# A minibinder meets the strands of a ribosomal protein acetyltransferase

A phenylalanine, with isoleucines and a leucine nearby and charged residues beyond them, marks this site on [ribosomal protein bS18]-alanine N-acetyltransferase from Actinomycetota. A 66-residue minibinder faces it with its own strands and loops. Every structure and change in binding described here comes from a computational model of the interface, with nothing measured.

Target sequence: MIKNISVCNLKMAKELEEIENEIFTTAWPSETIKQKINNKEFKYWVYKKNDKLVAYLGVQFINDFIEILGIGVIKEYRKNGIAGELMNELLDFFNKSSYLKIILEVRESNDTAKNLYTKLGFNKISKRKNYYKNEDADIYLKEKVYV

Starting binder: MEIFVHDRKTGTKRLVTDEAEIEALKRRLIKVIPDESKVRSVVFLSGANYVLVSYKDGTVEVLILN

Predicted structure:
């Protein structure tokens, strides 16, 4: 497949903001997306299909760690492997970088995401009670594979 | 050992320099980091029950707080 993934820039910020707000009911205020794109401590990848932005993956860099802030695919494009493609792009970046681990928090009920993370070598390391409204969060960790 | 506090909402990170704050944060680490002489830095994350630890030998760890 020709690559549909690119790093998000300021021209895409409004479109990214709209997708993030549509997918997450607890998403951060929209003005912070532009600030994050300009901040080297954050990185967003976007997935485009026919010049339409249909998915994203956002991360934050914290010392030697990468924290996944969110991954989302708009409804009509779900279950087409797009989330997996975005995650593979992150893992390629991670393996070439000096970062040592990736951490994320996910709703306990989100079996689709948890299955994807497990398939990609993430392991559950803990749970946080009532982190999401009325739902626990599972904490997953991916370690760098040394060859 | 340096101690950082990281606000996950804004991405802001600050080095803790106030001695009283350092002491309070170190008390939270006693059960999970018995020998701080091997630790280069610890990052406390807002809203999290874990810390990110970097060791002087270059390894890193996620430690769950009680």
């Amino acid at each position: 497949m020709i690559k549909n993934i690119s790093v998000c820039n300021l021209k895409m910020a409004k479109e990214l903001e709209e997708i993030e707000n549509e997918i997450f009911t607890t998403a951060w205020p929209s003005e912070t997306i532009k600030q994050k794109i300009n901040n080297k401590e954050f990185k967003y990848w976007v997935y485009k299909k026919n010049d339409k932005l249909v998915a994203y993956l956002g991360v934050q860099f914290i010392n030697d760690f990468i924290e996944i802030l969110g991954i989302g695919v708009i409804k009509e494009y779900r279950k087409n492997g797009i989330a997996g493609e975005l995650m593979n792009e992150l893992l390629d970046f991670f393996n070439k970088s000096s970062y040592l681990k990736i951490i994320l928090e996910v709703r306990e009920s989100n079996d689709t995401a948890k299955n994807l993370y497990t398939k990609l070598g993430f392991n559950k390391i803990s749970k946080r009670k009532n982190y999401y409204k009325n739902e626990d969060a599972d904490i997953y960790l991916k370690e760098k594979v040394y060859v | 050992m340096e101690i950082f506090v990281h606000d996950r909402k804004t991405g802001t990170k600050r080095l803790v320099t106030d001695e009283a704050e350092i002491e309070a944060l170190k008390r939270r680490l006693i059960k999970v980091i018995p020998d701080e002489s091997k630790v280069r830095s610890v990052v406390f994350l807002s809203g999290a029950n874990y810390v990110l630890v970097s060791y002087k030998d270059g390894t890193v760890e996620v430690l769950i707080l009680n």

Each trial mutates the incumbent, the best binder so far. A mutation carries forward only when its design becomes the new incumbent.

## The early strands and the contacts around them

Trial 1 makes G11A, and predicted affinity holds about level. The binder's Gly11 only grazes the target's Phe42 and Gln60, while alanine rests its methyl group against Phe42. Other contacts come and go, with no clear net benefit.

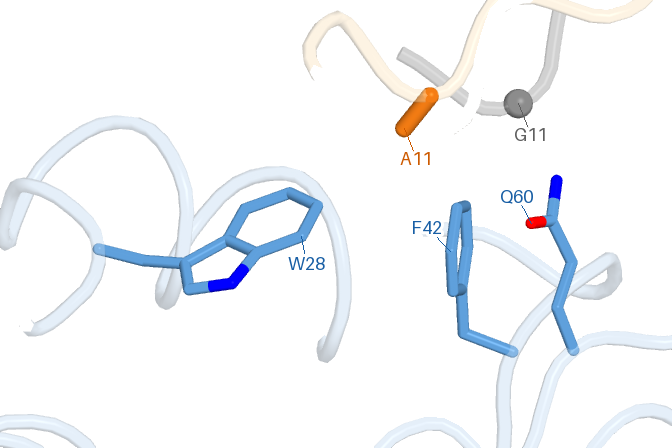
G11A near the target's Trp28, Phe42 and Gln60, with the old side chain gray, the new one orange and target residues blue. Only one of the repeated predictions is pictured each time, with dashes for its possible hydrogen bonds; only those that persist from model to model count as bonds in the text.

Trial 2 pairs A48Q with V62A and comes out behind in the prediction. The binder's Ala48 hardly reaches the target's Arg128, but its Val62 nestles among the target's Phe65, Ile103 and Ile125. The mutant cannot be placed reliably. Lost hydrophobic packing is a plausible cause, though neither mutation is tested alone.

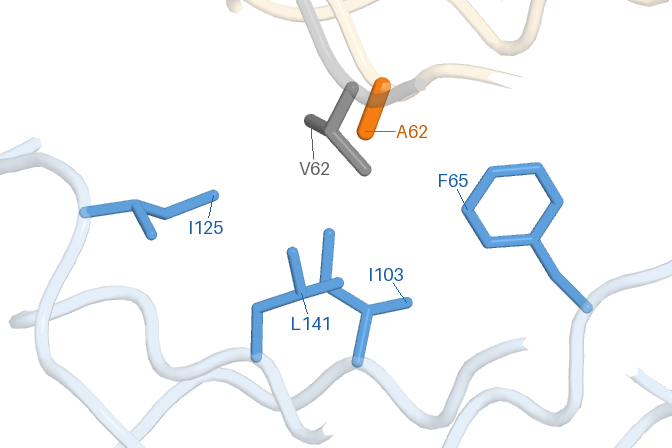
V62A beside the target's Phe65, Ile103, Ile125 and Leu141.

In trial 3, R8Y and G47Y are predicted to destabilize the complex. The binder's Arg8 forms salt bridges with the target's Glu67 and Glu105 and a hydrogen bond with Tyr131, while the backbone of binder Gly47 bonds to target Arg128. No dependable arrangement emerges for the mutant. Tyrosine cannot replace arginine's charge and may crowd the glycine loop, so either change could be responsible.

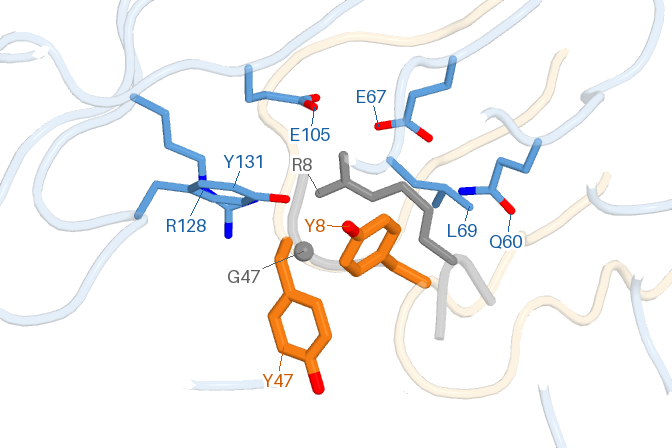
R8Y and G47Y with the target's Gln60, Glu67, Glu105, Arg128 and Tyr131.

Trial 4, V5L, leaves predicted affinity essentially unchanged. Neither side chain makes lasting contact with the target. The bond from binder Arg8 to target Tyr131 disappears at no evident cost, suggesting that it is dispensable.

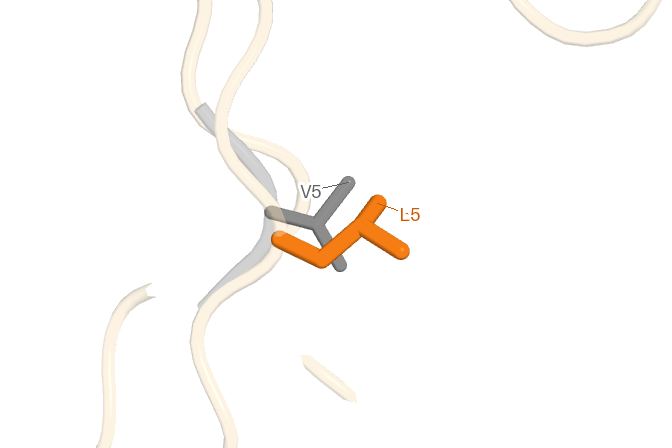
V5L, with no target residue near enough to draw.

## The last strand, opposite the target's Leu100 and Lys101

With V60Q in trial 5, the design draws level with the incumbent in the prediction. The binder's Val60 lies against the target's Asp64, Phe65, Leu100 and Lys101, and its backbone hydrogen-bonds to Lys101. Glutamine keeps those neighbors but exchanges the backbone bond for a bond to Asp64, apparently an even trade.

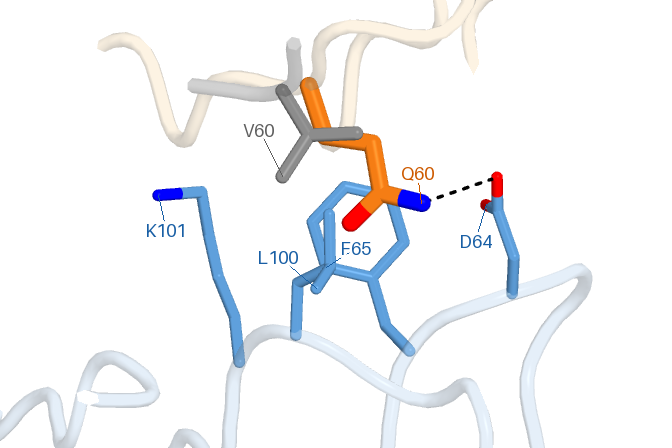
V60Q among the target's Asp64, Phe65, Leu100 and Lys101.

Trial 6 makes V60A, and predicted affinity rises sharply. Alanine keeps the backbone bond to the target's Lys101 while confining its packing to Phe65 and Leu100. Elsewhere, binder Gly11 and Ser41 gain hydrogen bonds to target Lys36 and Asn63, respectively, and binder Val43 takes over from Leu45 against target Ile62.

A smaller side chain may let the strand seat more comfortably. The new Gly11 and Val43 contacts also appear with V60Q, so they are unlikely to explain the gain by themselves. The V60A design becomes the incumbent.

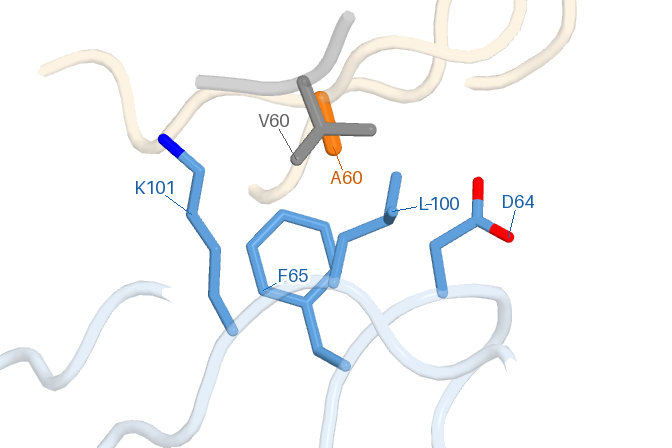
V60A among the target's Asp64, Phe65, Leu100 and Lys101.

## The sheet over the target's Ile62, and its surroundings

Trial 7 combines K13S and L52F, and predicted affinity falls. Serine gives up the hydrogen bond from binder Lys13 to target Asn63. The binder's Leu52 covers the target's Ile62 and Phe65, and phenylalanine extends that reach to Ile103. Wider contact need not mean better fit, although the lost bond could also contribute.

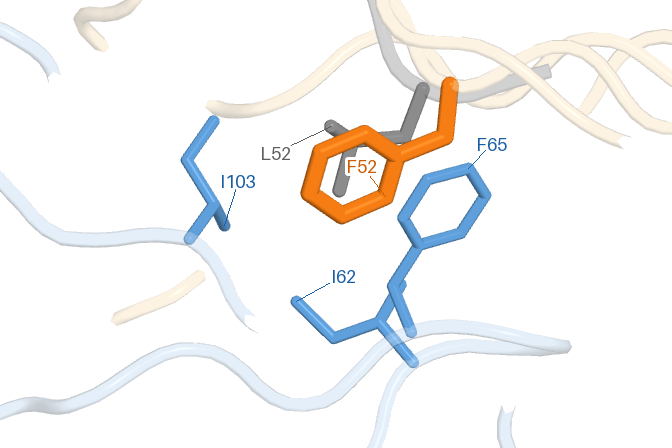
L52F against the target's Ile62, Phe65 and Ile103.

In trial 8, N49S with L52F comes out far behind in the prediction. The new ring makes the same contacts as before. The binder's Asn49 bonds to the backbone of the target's Lys127 and leans on Arg128, whereas serine only brushes Arg128 and Ile139. The shared phenylalanine is a suspect in both trials, and loosening this loop may deepen the loss.

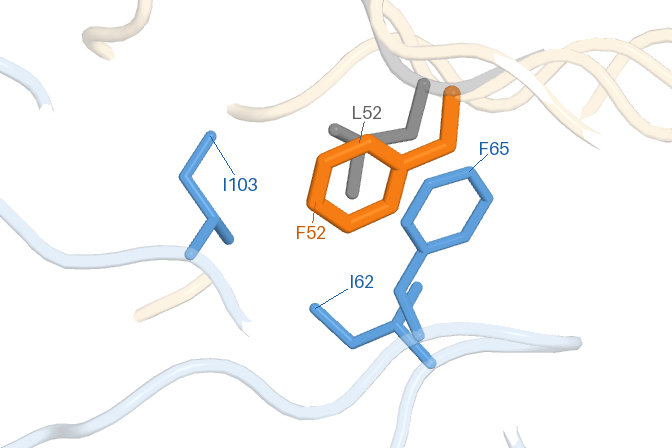
L52F with the target's Ile62, Phe65 and Ile103.

Trial 9 introduces S41K and V43E, which are predicted to destabilize the complex. Lysine loses the hydrogen bond from binder Ser41 to target Asn63. Glutamate still touches target Ile62, as valine does, but brings a charge to a hydrophobic contact, probably paying a price for shedding water. The two effects cannot be separated here.

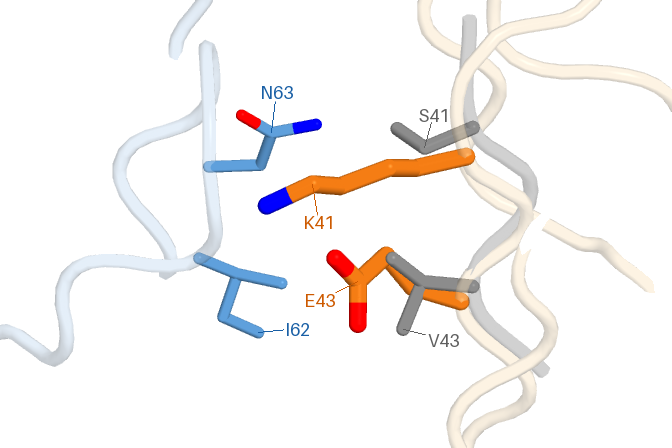
V43E and S41K beside the target's Ile62 and Asn63.

Predicted affinity also falls in trial 10's case of G11I with S41T. Threonine preserves the bond to the target's Asn63. Isoleucine reaches the target's Phe42 but loses glycine's backbone bond to Lys36. That makes binder position 11 the more visible suspect, without clearing threonine.

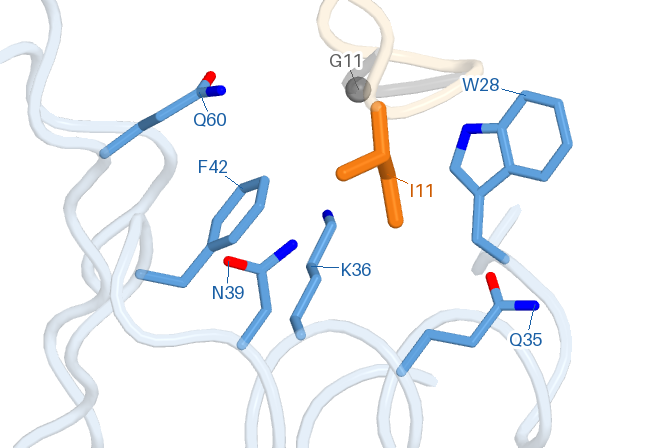
G11I near the target's Trp28, Lys36, Phe42 and Gln60.

Trial 11, K31D, ends up behind the incumbent in the prediction. Neither residue at this binder loop position touches the target steadily. The bond from binder Gly11 to target Lys36 disappears, but the local contacts do not explain why the charge reversal matters.

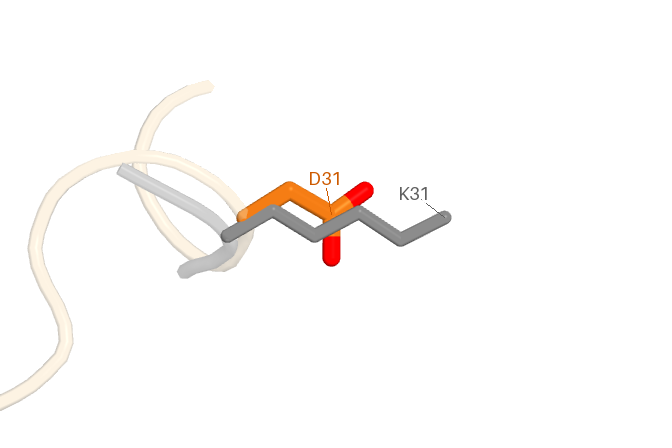
K31D, with no target residue close enough to show.

In trial 12, L52V and G58M are predicted to destabilize the complex severely. In the incumbent, binder Leu52 sits on target Ile62 and Phe65, and binder Gly58 just reaches target Leu100. The mutant's placement is too uncertain to read contacts from. Valine may be too short for the hydrophobic patch, methionine may be unsuited to glycine's position, or both.

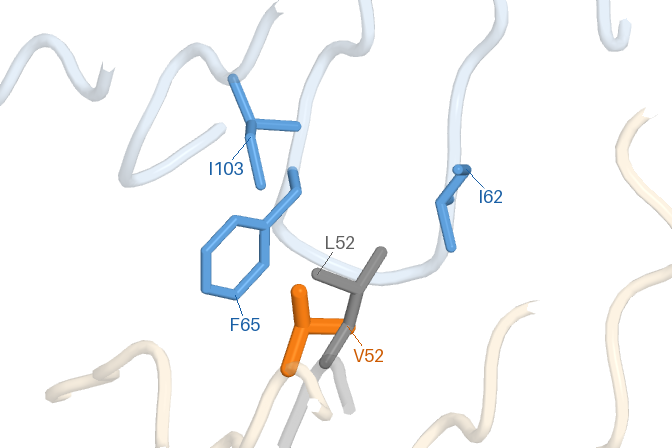
L52V near the target's Ile62, Phe65 and Ile103.

Trial 13 brings G11S and S54E, and predicted affinity falls steeply. The binder's new Ser11 keeps the backbone bond to the target's Lys36, bonds to Gln60 and touches Trp28 and Phe42. Glutamate, however, replaces the hydrogen bond from binder Ser54 to target Asp64 with neighboring negative charges. That repulsion probably outweighs anything gained at position 11.

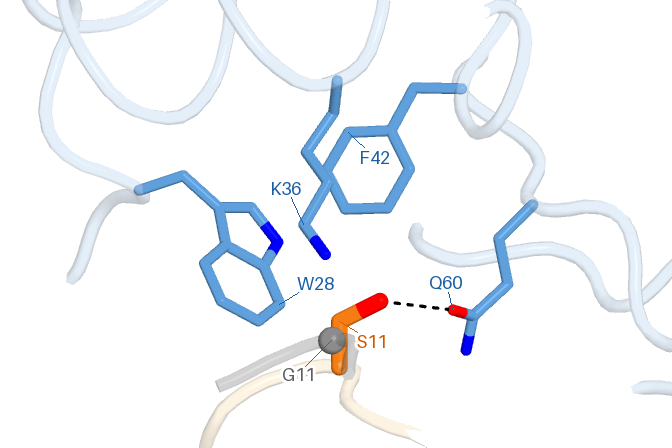
G11S among the target's Trp28, Lys36, Phe42 and Gln60.

Trial 14 joins K13M with L45P and comes out ahead in the prediction. Methionine trades lysine's bond to the target's Asn63 for hydrophobic contact with Ile62, while proline gives up leucine's marginal touch on that isoleucine. Binder His6 and Gly11 also gain contacts with target Gln60, and binder Val62 reaches target Leu141.

Methionine may cover Ile62 better, and proline may stiffen the approach to the following loop, but the credit belongs to the pair. Both join V60A in the new incumbent.

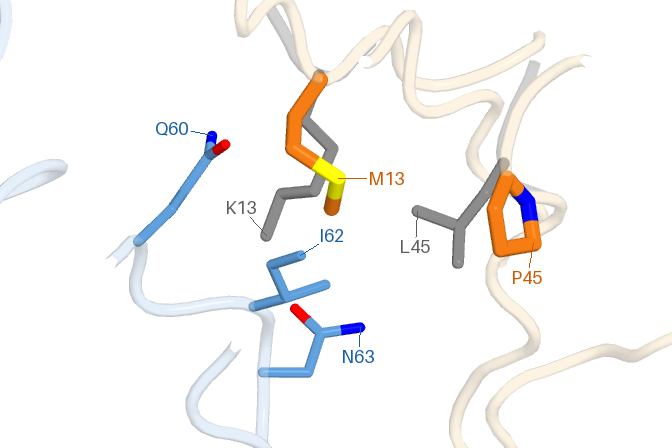
K13M and L45P with the target's Gln60, Ile62 and Asn63.

## Beside the target's Asp64 and Phe65

In trial 15, S41T and S54Q put the design far behind in the prediction. Threonine keeps the hydrogen bond to the target's Asn63, and glutamine keeps the one to Asp64 while also pressing against that residue. Binder Ala60, meanwhile, loses contact with target Leu100. The added bulk may hold the surfaces apart even though the bonds survive.

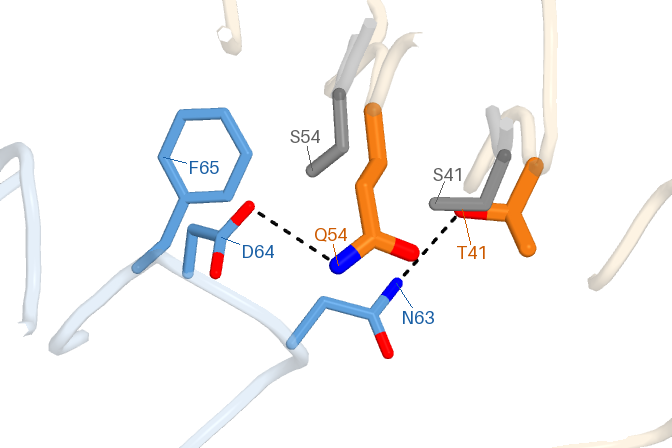
S54Q and S41T beside the target's Asn63, Asp64 and Phe65.

Trial 16, A60F, is predicted to destabilize the complex greatly. Alanine fits against the target's Phe65 and Leu100 and bonds through its backbone to Lys101, whereas the mutant has no trustworthy docked position. Limited room would fit the whole series: alanine does best, valine and flexible glutamine are accommodated less well, and a rigid ring is too much.

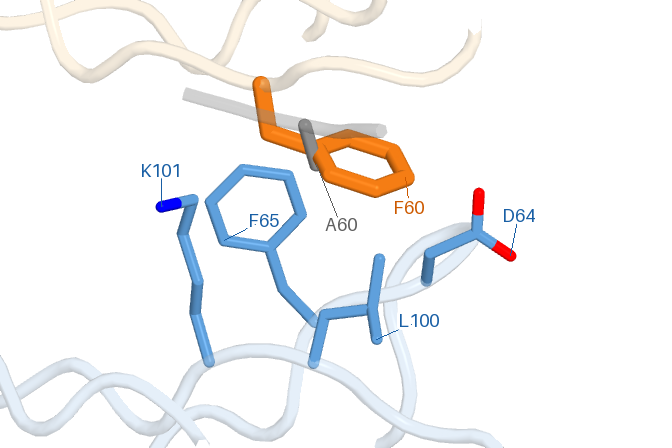
A60F near the target's Asp64, Phe65, Leu100 and Lys101.

## The fourth strand and the loop before it

Trial 17 makes A48S, with little change in predicted affinity. Alanine skims the target's Arg128, and serine skims both Arg128 and Glu105. The hydroxyl finds no steady hydrogen bond to the target, and the incumbent keeps alanine.

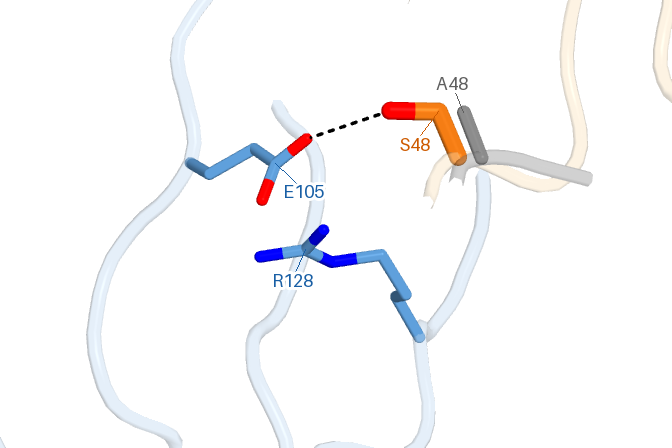
A48S near the target's Glu105 and Arg128.

With L52G in trial 18, predicted affinity falls a long way. The incumbent's Leu52 rests on the target's Phe65, which glycine scarcely reaches. This single mutation shows that the position matters in the model, probably because removing leucine leaves a hydrophobic gap and may also loosen the strand.

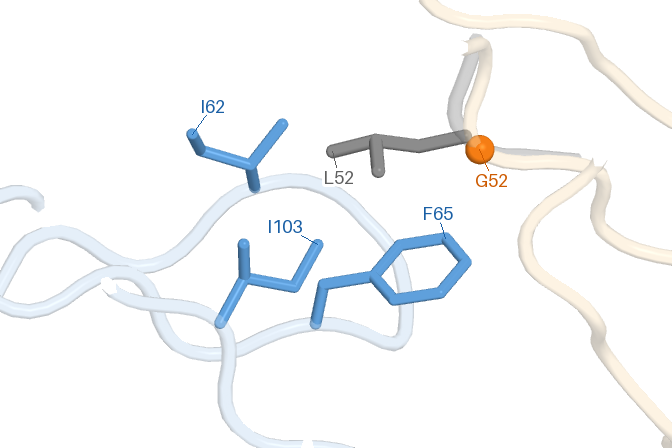
L52G opposite the target's Ile62, Phe65 and Ile103.

Trial 19, Y50T, comes out far behind in the prediction. The binder's Tyr50 lies across the target's Ile103, Glu105 and Ile139 and hydrogen-bonds to Glu105. Threonine makes only glancing contact with the target's Ser126, Arg128 and Ile139. It has a hydroxyl but apparently lacks the necessary reach and surface, and a new salt bridge from binder Arg40 to target Asp64 does not compensate.

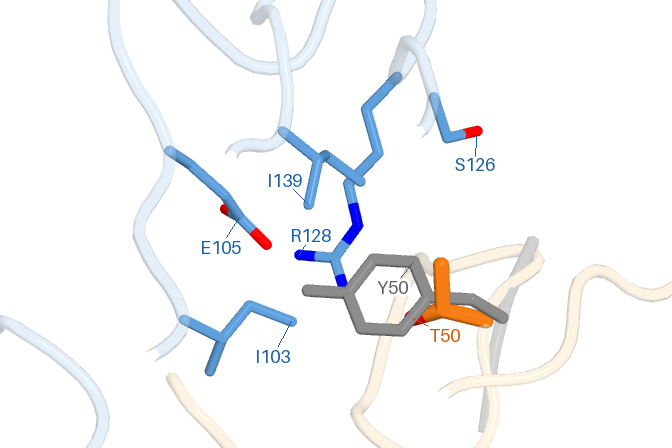
Y50T with the target's Ile103, Glu105, Ser126, Arg128 and Ile139.

## The interface as a whole

The best design is the incumbent from trial 14, carrying K13M, L45P and V60A. It comes out far ahead of the start in the prediction, and its interface is modelled with confidence.

Final binder: MEIFVHDRKTGTMRLVTDEAEIEALKRRLIKVIPDESKVRSVVFPSGANYVLVSYKDGTAEVLILN

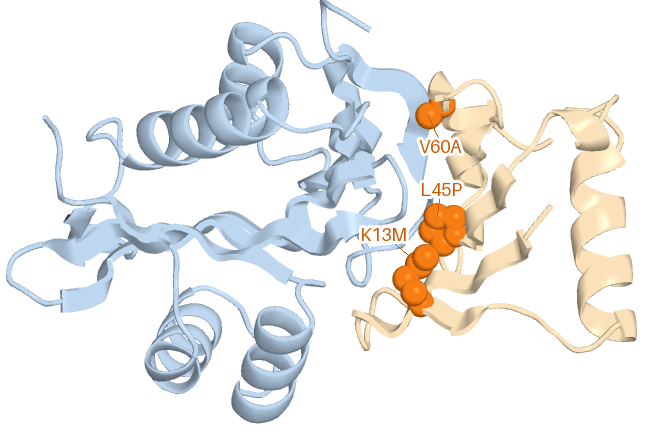
The final complex, with the target pale blue, the binder pale orange and side chains that differ from the start as orange spheres.

The predictions favor closely sized hydrophobic residues around the target's Phe65. Single mutations give the clearest support for a small alanine at binder position 60 and leucine at 52, along with tyrosine at 50 to span the target's Ile103, Glu105 and Ile139. Paired mutations suggest, less directly, keeping binder Val62 in the same patch, Val43 and Met13 against target Ile62, and Pro45 alongside them.

Around that core, the favored design places binder Arg8 between the target's Glu67 and Glu105. Small serines at binder positions 41 and 54 bond to target Asn63 and Asp64, while binder Gly11 and Asn49 supply further hydrogen bonds. The predictions argue against a bulky ring at position 60 or shortening the side chains at 50 and 52 and, more tentatively, against enlarging Ser54 or placing negative charge beside the target's Ile62 or Asp64.